# Substitutions in a nanobody designed against a Galdieria cytoplasmic protein

The starting design was a 115-residue nanobody that lay across the strands of a cytoplasmic protein from Galdieria and reached onto the neighbouring loops and helices.

Target sequence: MSQSDLILNIRLIKSFEYRNIKYLLLKNVSPSTTGKELKELIDNKIRSQPNLASFLNCAFDTIKVYTLSDQSFKDQSLVINFDHEDWIIGDSETLESKGVSNGAEISYFNMEQYQNFKKNPVTKW

Starting nanobody: QVQLQESGGGLVQAGGSLRLSCAASGSISGILRNTWYRQAPGKQREWVATMLDDGETEYASSVEGRFTLSRDNAKNTVYLQMNSLKPEDTAVYYCNLNDGIFSYWGQGTQVTVSS

Co-folded model of the target and the binder:
């Protein structure tokens, strides 16, 4: 057994149009962690950090890979990547099955808000 | 337009130290996250370290205990202090800064560790 635990960069997206984003780090995450399990880890981390209290009631339900280590730098200027719908991690899918590696960036957000923003991606800053 | 200027790379003997700097010029609203990556010849880019705006840091196991992130918010500059360098640390090091609106990348700085 030589599989290393992951450190993940989580992007909490409360609002797409206002770019209300906060970051957190998770460590000791197994590559075999499922999307459901990852959501639980993130929710627990949010509850443990007072500076994230405003993110507790955001109805987050969807995790999507934002970058992989082999991705072009060009796409990282967006609040969310609209392409790669196959990078949404289902509740039963593992991180390794989606190519998630150490230091990956993963977005956590509400699917309805994502779909609404995708139809009219205007930021209100 | 924000530009990143990476500096501090170079040639150093094994066991030596280097301090990389990554300075943002122009209008940046603050640094919410700094990430360093490195890429050795013929290898995929690997994540090295991340620092968040609250000071939380994490490091790849290959560099933990040897590399330290820090920042000077007044100068919009982040630093990667690299101690006890090894030949396997030889790579181009890339700085990424995220200000909550945009993500910015440097052009990379070469670090070469000779034995």
């Amino acid at each position: 057994m030589s599989q290393s635990d992951l450190i993940l960069n989580i992007r909490l997206i409360k609002s797409f149009e206002y770019r209300n984003i906060k970051y957190l780090l998770l460590k000791n995450v197994s590559p075999s962690t499922t999307g459901k399990e990852l959501k639980e880890l993130i929710d627990n981390k949010i509850r443990s950090q007072p500076n994230l209290a405003s993110f507790l009631n955001c109805a987050f339900d969807t995790i999507k890979v934002y970058t992989l280590s082999d991705q072009s730098f060009k796409d990282q200027s967006l609040v969310i990547n609209f392409d790669h719908e196959d990078w949404i991690i289902g509740d039963s899918e593992t991180l390794e099955s989606k190519g998630v590696s150490n230091g990956a960036e993963i977005s956590y957000f509400n699917m309805e808000q994502y779909q609404n923003f995708k139809k009219n991606p205007v930021t209100k800053w | 337009q924000v530009q990143l200027q990476e500096s501090g790379g170079g040639l150093v003997q094994a066991g030596g130290s280097l301090r990389l700097s990554c300075a943002a010029s122009g209008s940046i609203s603050g640094i919410l996250r700094n990430t360093w990556y490195r890429q050795a010849p013929g290898k995929q880019r690997e994540w090295v370290a991340t620092m968040l705006d609250d000071g939380e840091t994490e490091y790849a196991s290959s560099v933990e205990g040897r590399f330290t992130l820090s920042r000077d918010n007044a100068k919009n500059t982040v630093y990667l202090q690299m101690n006890s360098l090894k030949p396997e640390d030889t790579a181009v090091y890339y700085c990424n800064l995220n200000d909550g609106i945009f993500s910015y990348w440097g052009q990379g700085t070469q670090v070469t560790v000779s034995s």

Every structure and binding outcome here came from prediction, and none from measurement. Residues are numbered sequentially along each chain, not by an antibody scheme.

The binder's CDR2 covered the strands. Its T50, L52, E56 and E58 surrounded target L25, with T50 hydrogen bonded to target N9 and E56 forming a salt bridge to target K45. Binder L32, R33, L52 and N98 gathered around target Y23, and R33 paired with target E105. CDR3 reached target R19 and Q76. The framework also took part: W47 rested on target I7, N102 and G103, while R45 and W105 met target F73.

In each trial, substitutions were made in the best design so far, called the parent.

## Trial 1: R to K at position 33, L to A at 52, N to V at 96

Together, these substitutions were predicted to weaken the interaction greatly. In the parent, R33 paired with target E105 and L52 covered target Y23, L24 and L25, while N96 had no consistent contact. The variant could not be placed reliably, so the loss could not be traced to one change. The parent was kept.

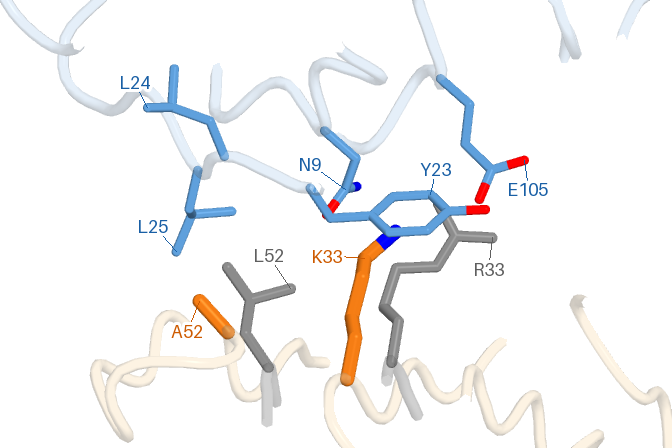
R to K at position 33 and L to A at 52 near target Y23, L25 and E105, with old side chains gray, new ones orange and target residues blue. These views use one predicted model apiece and draw its polar contacts as dashes; a bond that most other predictions lack is treated as absent in the text.

## Trial 2: I to L at position 101

With this substitution, binding was expected to be about the same. Both isomers lay against target R19 and hydrogen bonded to it through the backbone, which needs no particular side chain. Binder R45 gained a hydrogen bond to the backbone of target Q71, while binder W105 lost its packing against target Q76. The change was not adopted.

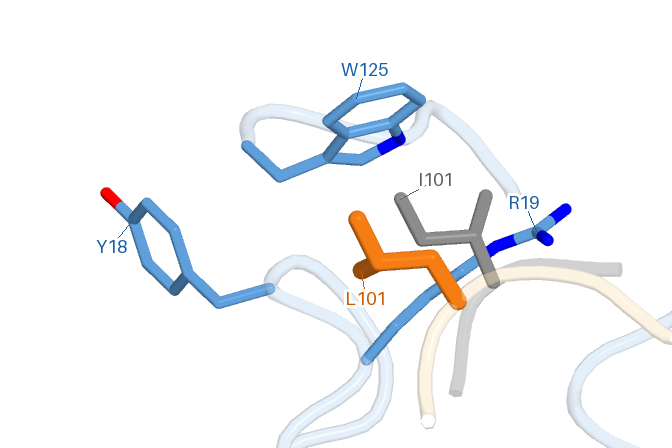
I to L at position 101, with target Y18, R19 and W125.

## Trial 3: T to Y at position 50, N to F at 96, I to Y at 101

The predicted interface was far worse than the parent's. Three aromatic rings arrived at once, two replacing residues that had engaged target N9, L25 and R19. Crowding was a plausible cause, but no dependable structure emerged to show it, and the set was discarded.

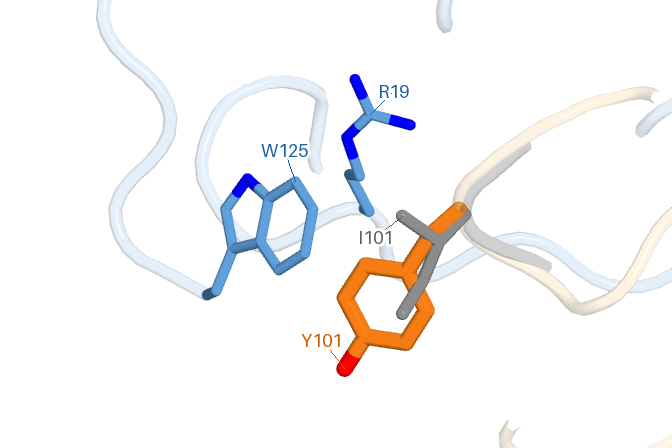
I to Y at position 101, overlaid on the parent's pose beside target R19 and W125.

## Trial 4: S to A at position 103

This variant roughly kept the parent's modelled binding strength. Alanine still rested against target Q76 and added a backbone hydrogen bond to target S77, suggesting that the serine hydroxyl was dispensable. The parent stayed unchanged.

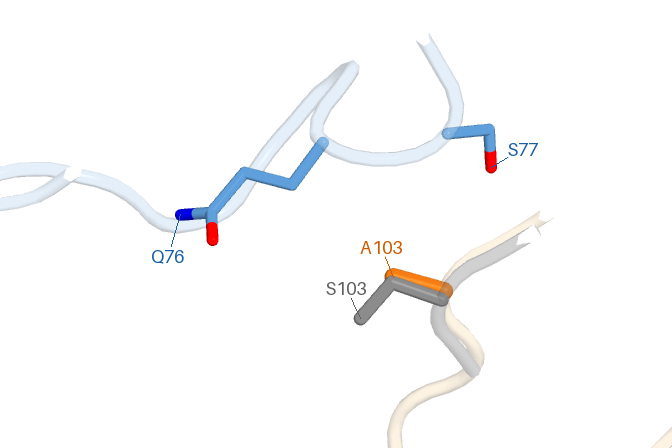
S to A at position 103, with target Q76 and S77.

## Trial 5: L to V at position 32, T to H at 50, E to W at 58

These substitutions severely compromised predicted affinity and were dropped. All three original residues had touched the target's strands: L32 at target Y23, T50 at target N9 and L25, and E58 at target I7, L25 and K27. With the variant's placement uncertain, this trial could not separate their effects.

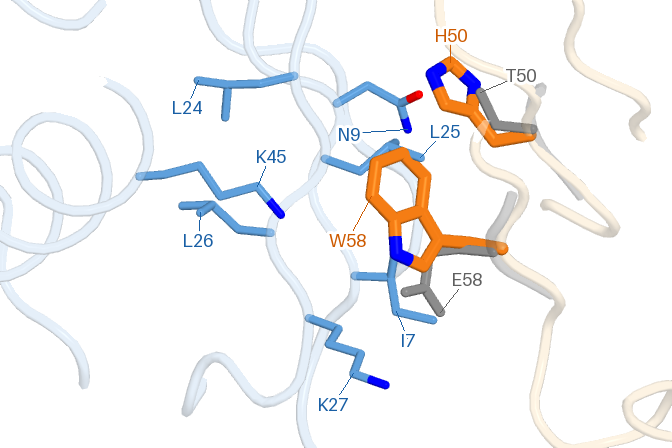
T to H at position 50 and E to W at 58, overlaid on the parent's pose near target I7, N9, L25 and K27.

## Trial 6: E to W at position 58

Owing to this substitution alone, the modelled complex weakened greatly. Glutamate had lain along target I7, L25 and K27, its negative charge suiting the lysine. A bulky, neutral indole probably fitted poorly, although no reliable pose confirmed this. The change was rejected. It was sufficient to explain trial 5, without clearing the other two substitutions there.

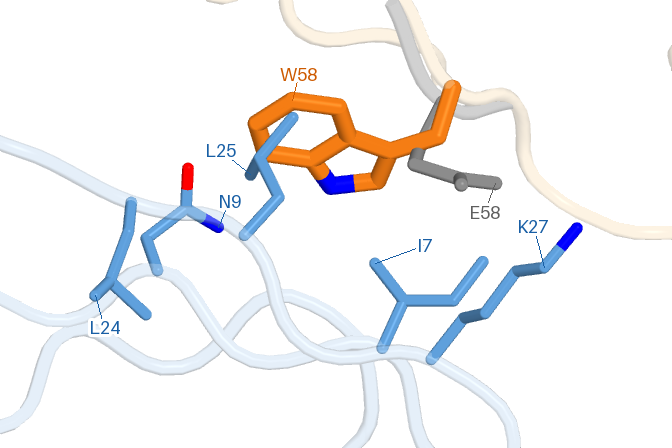
E to W at position 58, overlaid on the parent's pose near target I7, L25 and K27.

## Trial 7: D to S at position 54, Y to F at 59, F to Y at 102

This set left the predicted interaction essentially alone. Binder positions 54 and 59 had only grazed the target and gained no firm contact. Binder Y102 settled against target S77, but the backbone bond from I101 to target R19 disappeared, as did the packing of W105 against target Q76. Gains and losses may have cancelled, and the parent was retained.

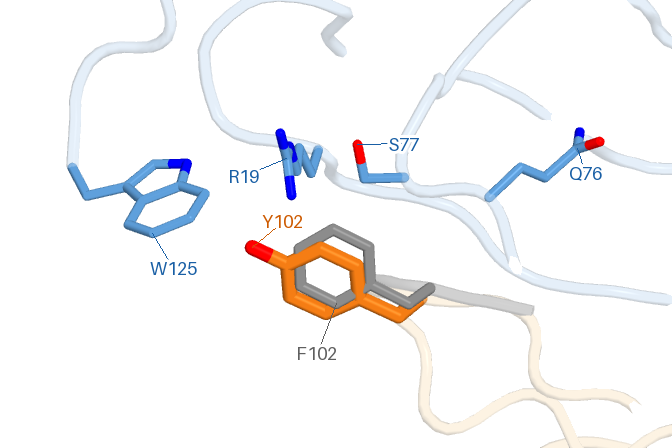
F to Y at position 102, with target R19, Q76, S77 and W125.

## Trial 8: E to D at position 58, G to R at 100, S to V at 103

Adding these substitutions was expected to make binding weaker. The shorter D58 formed a salt bridge with target K27 but no longer covered target I7 and L25. Binder R100 hydrogen bonded to the backbone of target R19, V103 met target Y66 instead of Q76, and R33 lost its packing against target E105. The new polar contacts perhaps failed to repay the lost packing, though no single cause was isolated. None was kept.

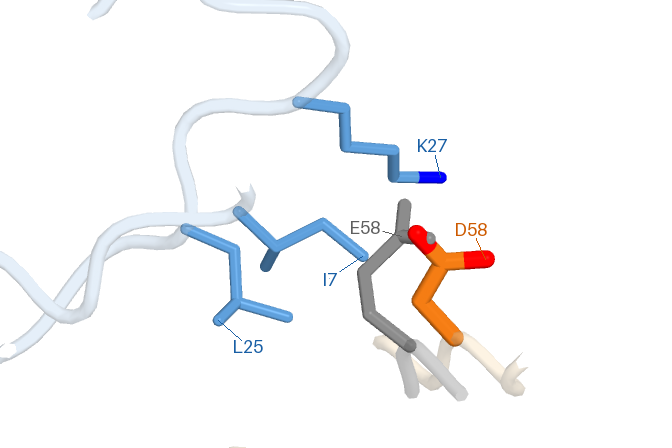
E to D at position 58, with target I7, L25 and K27.

## Trial 9: G to S at position 100, I to L at 101, S to A at 103

The predicted interface was better than the parent's. Binder S100 only brushed target R19. L101 kept the backbone bond to that arginine but now packed against target W125, a good partner for a hydrophobic side chain. Binder A103 held target Q76 and added the backbone bond to target S77, while R33 lost its packing against target E105.

The leucine and alanine had each been neutral alone, and serine was never introduced separately, so the credit belonged to the set. This variant became the parent.

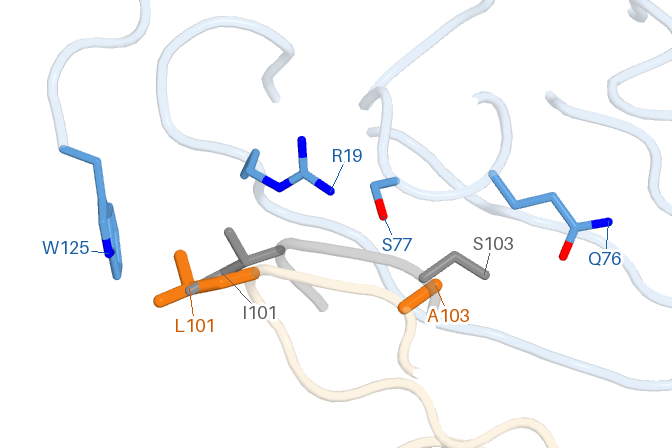
I to L at position 101 and S to A at 103, with target R19, Q76, S77 and W125.

## Trial 10: S to R at position 100

The arginine variant about matched the new parent's computed binding strength. Despite its length, the side chain only skimmed target Y18, R19 and W125, apparently finding no firm partner. Serine stayed.

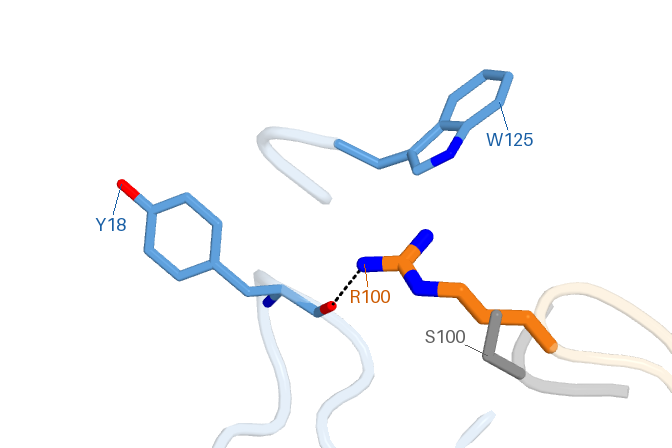
S to R at position 100, with target Y18 and W125.

## Trial 11: Y to E at position 59

This substitution spared predicted affinity without improving it. Both residues made only glancing contact with target I7, which probably explained why a charge could replace a ring. Binder R33 regained its packing against target E105, but the parent was kept.

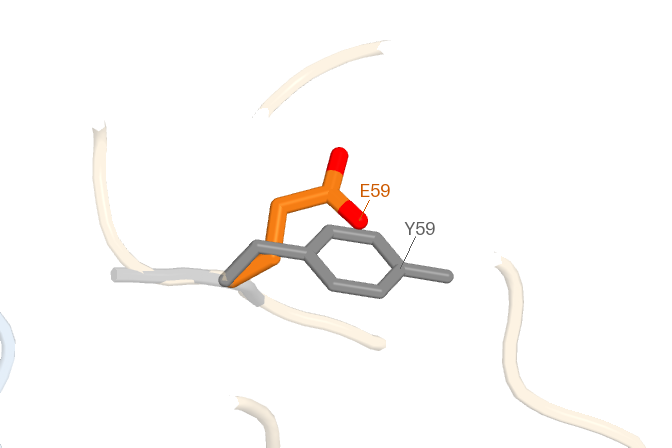
Y to E at position 59, with no target residue near enough to draw.

## Trial 12: L to Y at position 32

With this substitution, the modelled complex strengthened. The local contacts did not explain why: leucine had packed against target Y23, whereas tyrosine scarcely reached target K22. Elsewhere, however, binder F102 now lay against target R19 and W125, so the benefit may have come indirectly, through the seating of CDR3. Y32 was carried forward in the new parent.

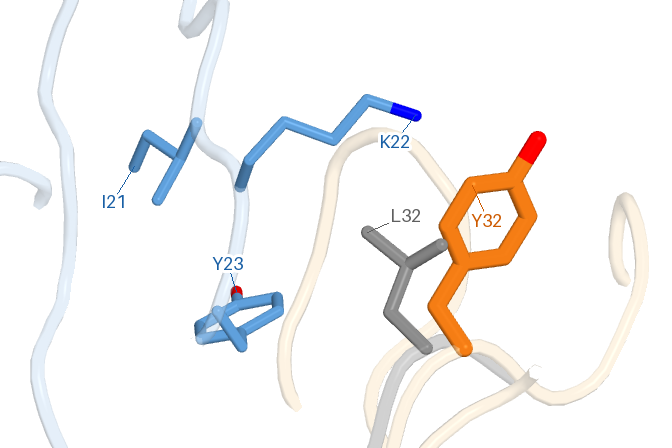
L to Y at position 32, with target I21, K22 and Y23.

## Trial 13: T to M at position 50

Methionine was predicted to weaken the interaction greatly and was rejected. Threonine had both hydrogen bonded to target N9 and touched target L25. The variant had no trustworthy pose, but a longer side chain lacking a hydroxyl plausibly lost the bond and crowded the strands.

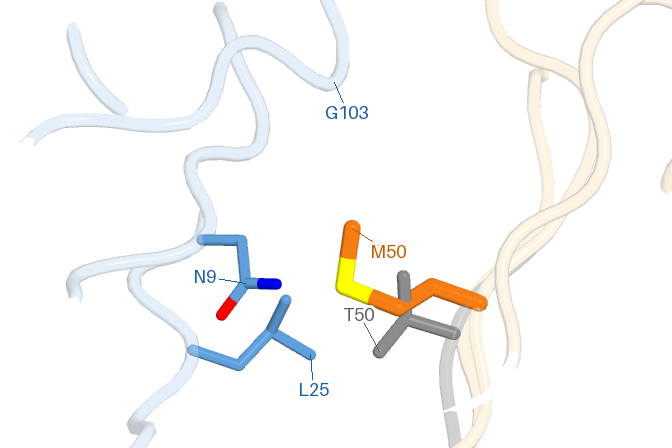
T to M at position 50, with target N9, L25 and G103.

## Trial 14: N to A at position 98

Alanine here was expected to make binding weaker. It still touched target Y23 but lost asparagine's hydrogen bond to that residue, suggesting that the polar amide contributed more than packing alone. Asparagine was retained.

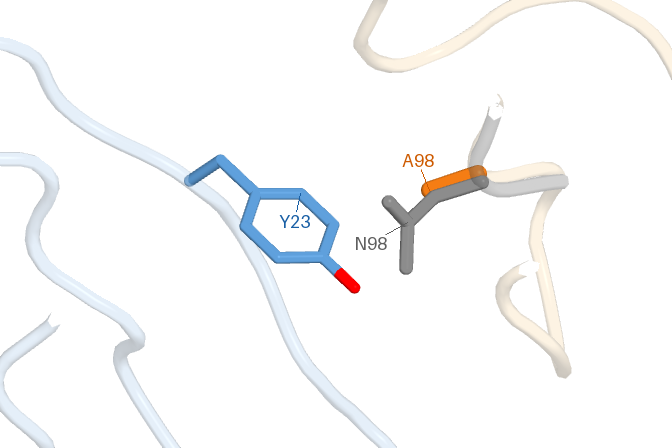
N to A at position 98, with target Y23.

## Trial 15: L to V at position 52

The computed interface was worse than the parent's. Valine still contacted target Y23, L24 and L25, but binder Q44 and R45 lost their hydrogen bonds to target S69 and the target Q71 backbone, respectively. The shorter side chain may have shifted the whole nanobody, with the cost appearing in the framework. Leucine stayed.

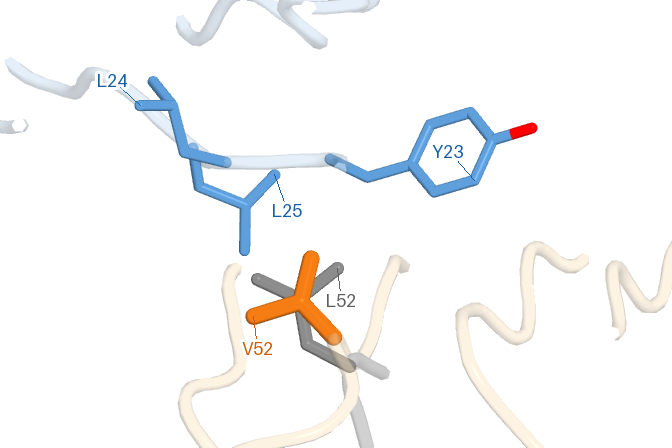
L to V at position 52, with target Y23, L24 and L25.

## Trial 16: T to D at position 50

This variant lost a great deal of predicted strength against the parent and was discarded. No reliable placement showed what became of the contacts with target N9 and L25. Aspartate is small and polar, but burying its charge beside leucine would be costly. Taken with methionine, and with the less conclusive tyrosine and histidine trials, this suggested a site suited to a compact, neutral hydrogen-bonding residue.

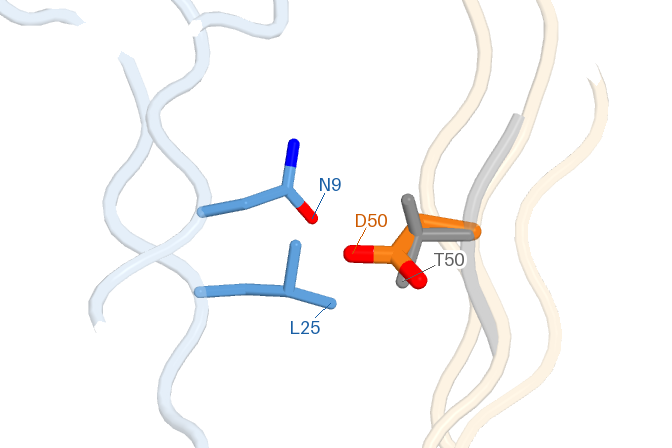
T to D at position 50, overlaid on the parent's pose beside target N9 and L25.

## The final design and what the target favors

The best design came from trial 12 and carried Y32, S100, L101 and A103. It was predicted to bind far better than the start, with moderate confidence in its modelled interface.

Final nanobody: QVQLQESGGGLVQAGGSLRLSCAASGSISGIYRNTWYRQAPGKQREWVATMLDDGETEYASSVEGRFTLSRDNAKNTVYLQMNSLKPEDTAVYYCNLNDSLFAYWGQGTQVTVSS

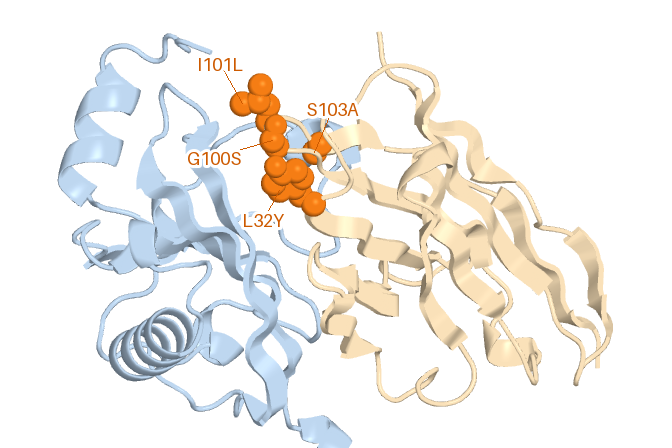
The final complex, with the target pale blue, the binder pale orange and the substituted side chains as orange spheres.

The predictions favored preserving the binder's fit over the strands: a small, neutral hydroxyl residue at 50 for target N9, a full-length leucine at 52 across target Y23 to L25, and an amide at 98 for target Y23. Binder E58 combined packing with a salt bridge to target K27. Also retained, though not tested individually, were the salt bridges of binder R33 and E56, the contact of W47 with target I7, and the framework packing around target F73.

Gains came around this core, from tyrosine at 32 and from the combined CDR3 substitutions, ending with hydrophobic L101 and F102 against target R19 and W125. Binder positions 59 and 100 tolerated quite different side chains. The predictions argued against bulk or negative charge at 50, tryptophan at 58, and shortening the side chain at 52 or 98.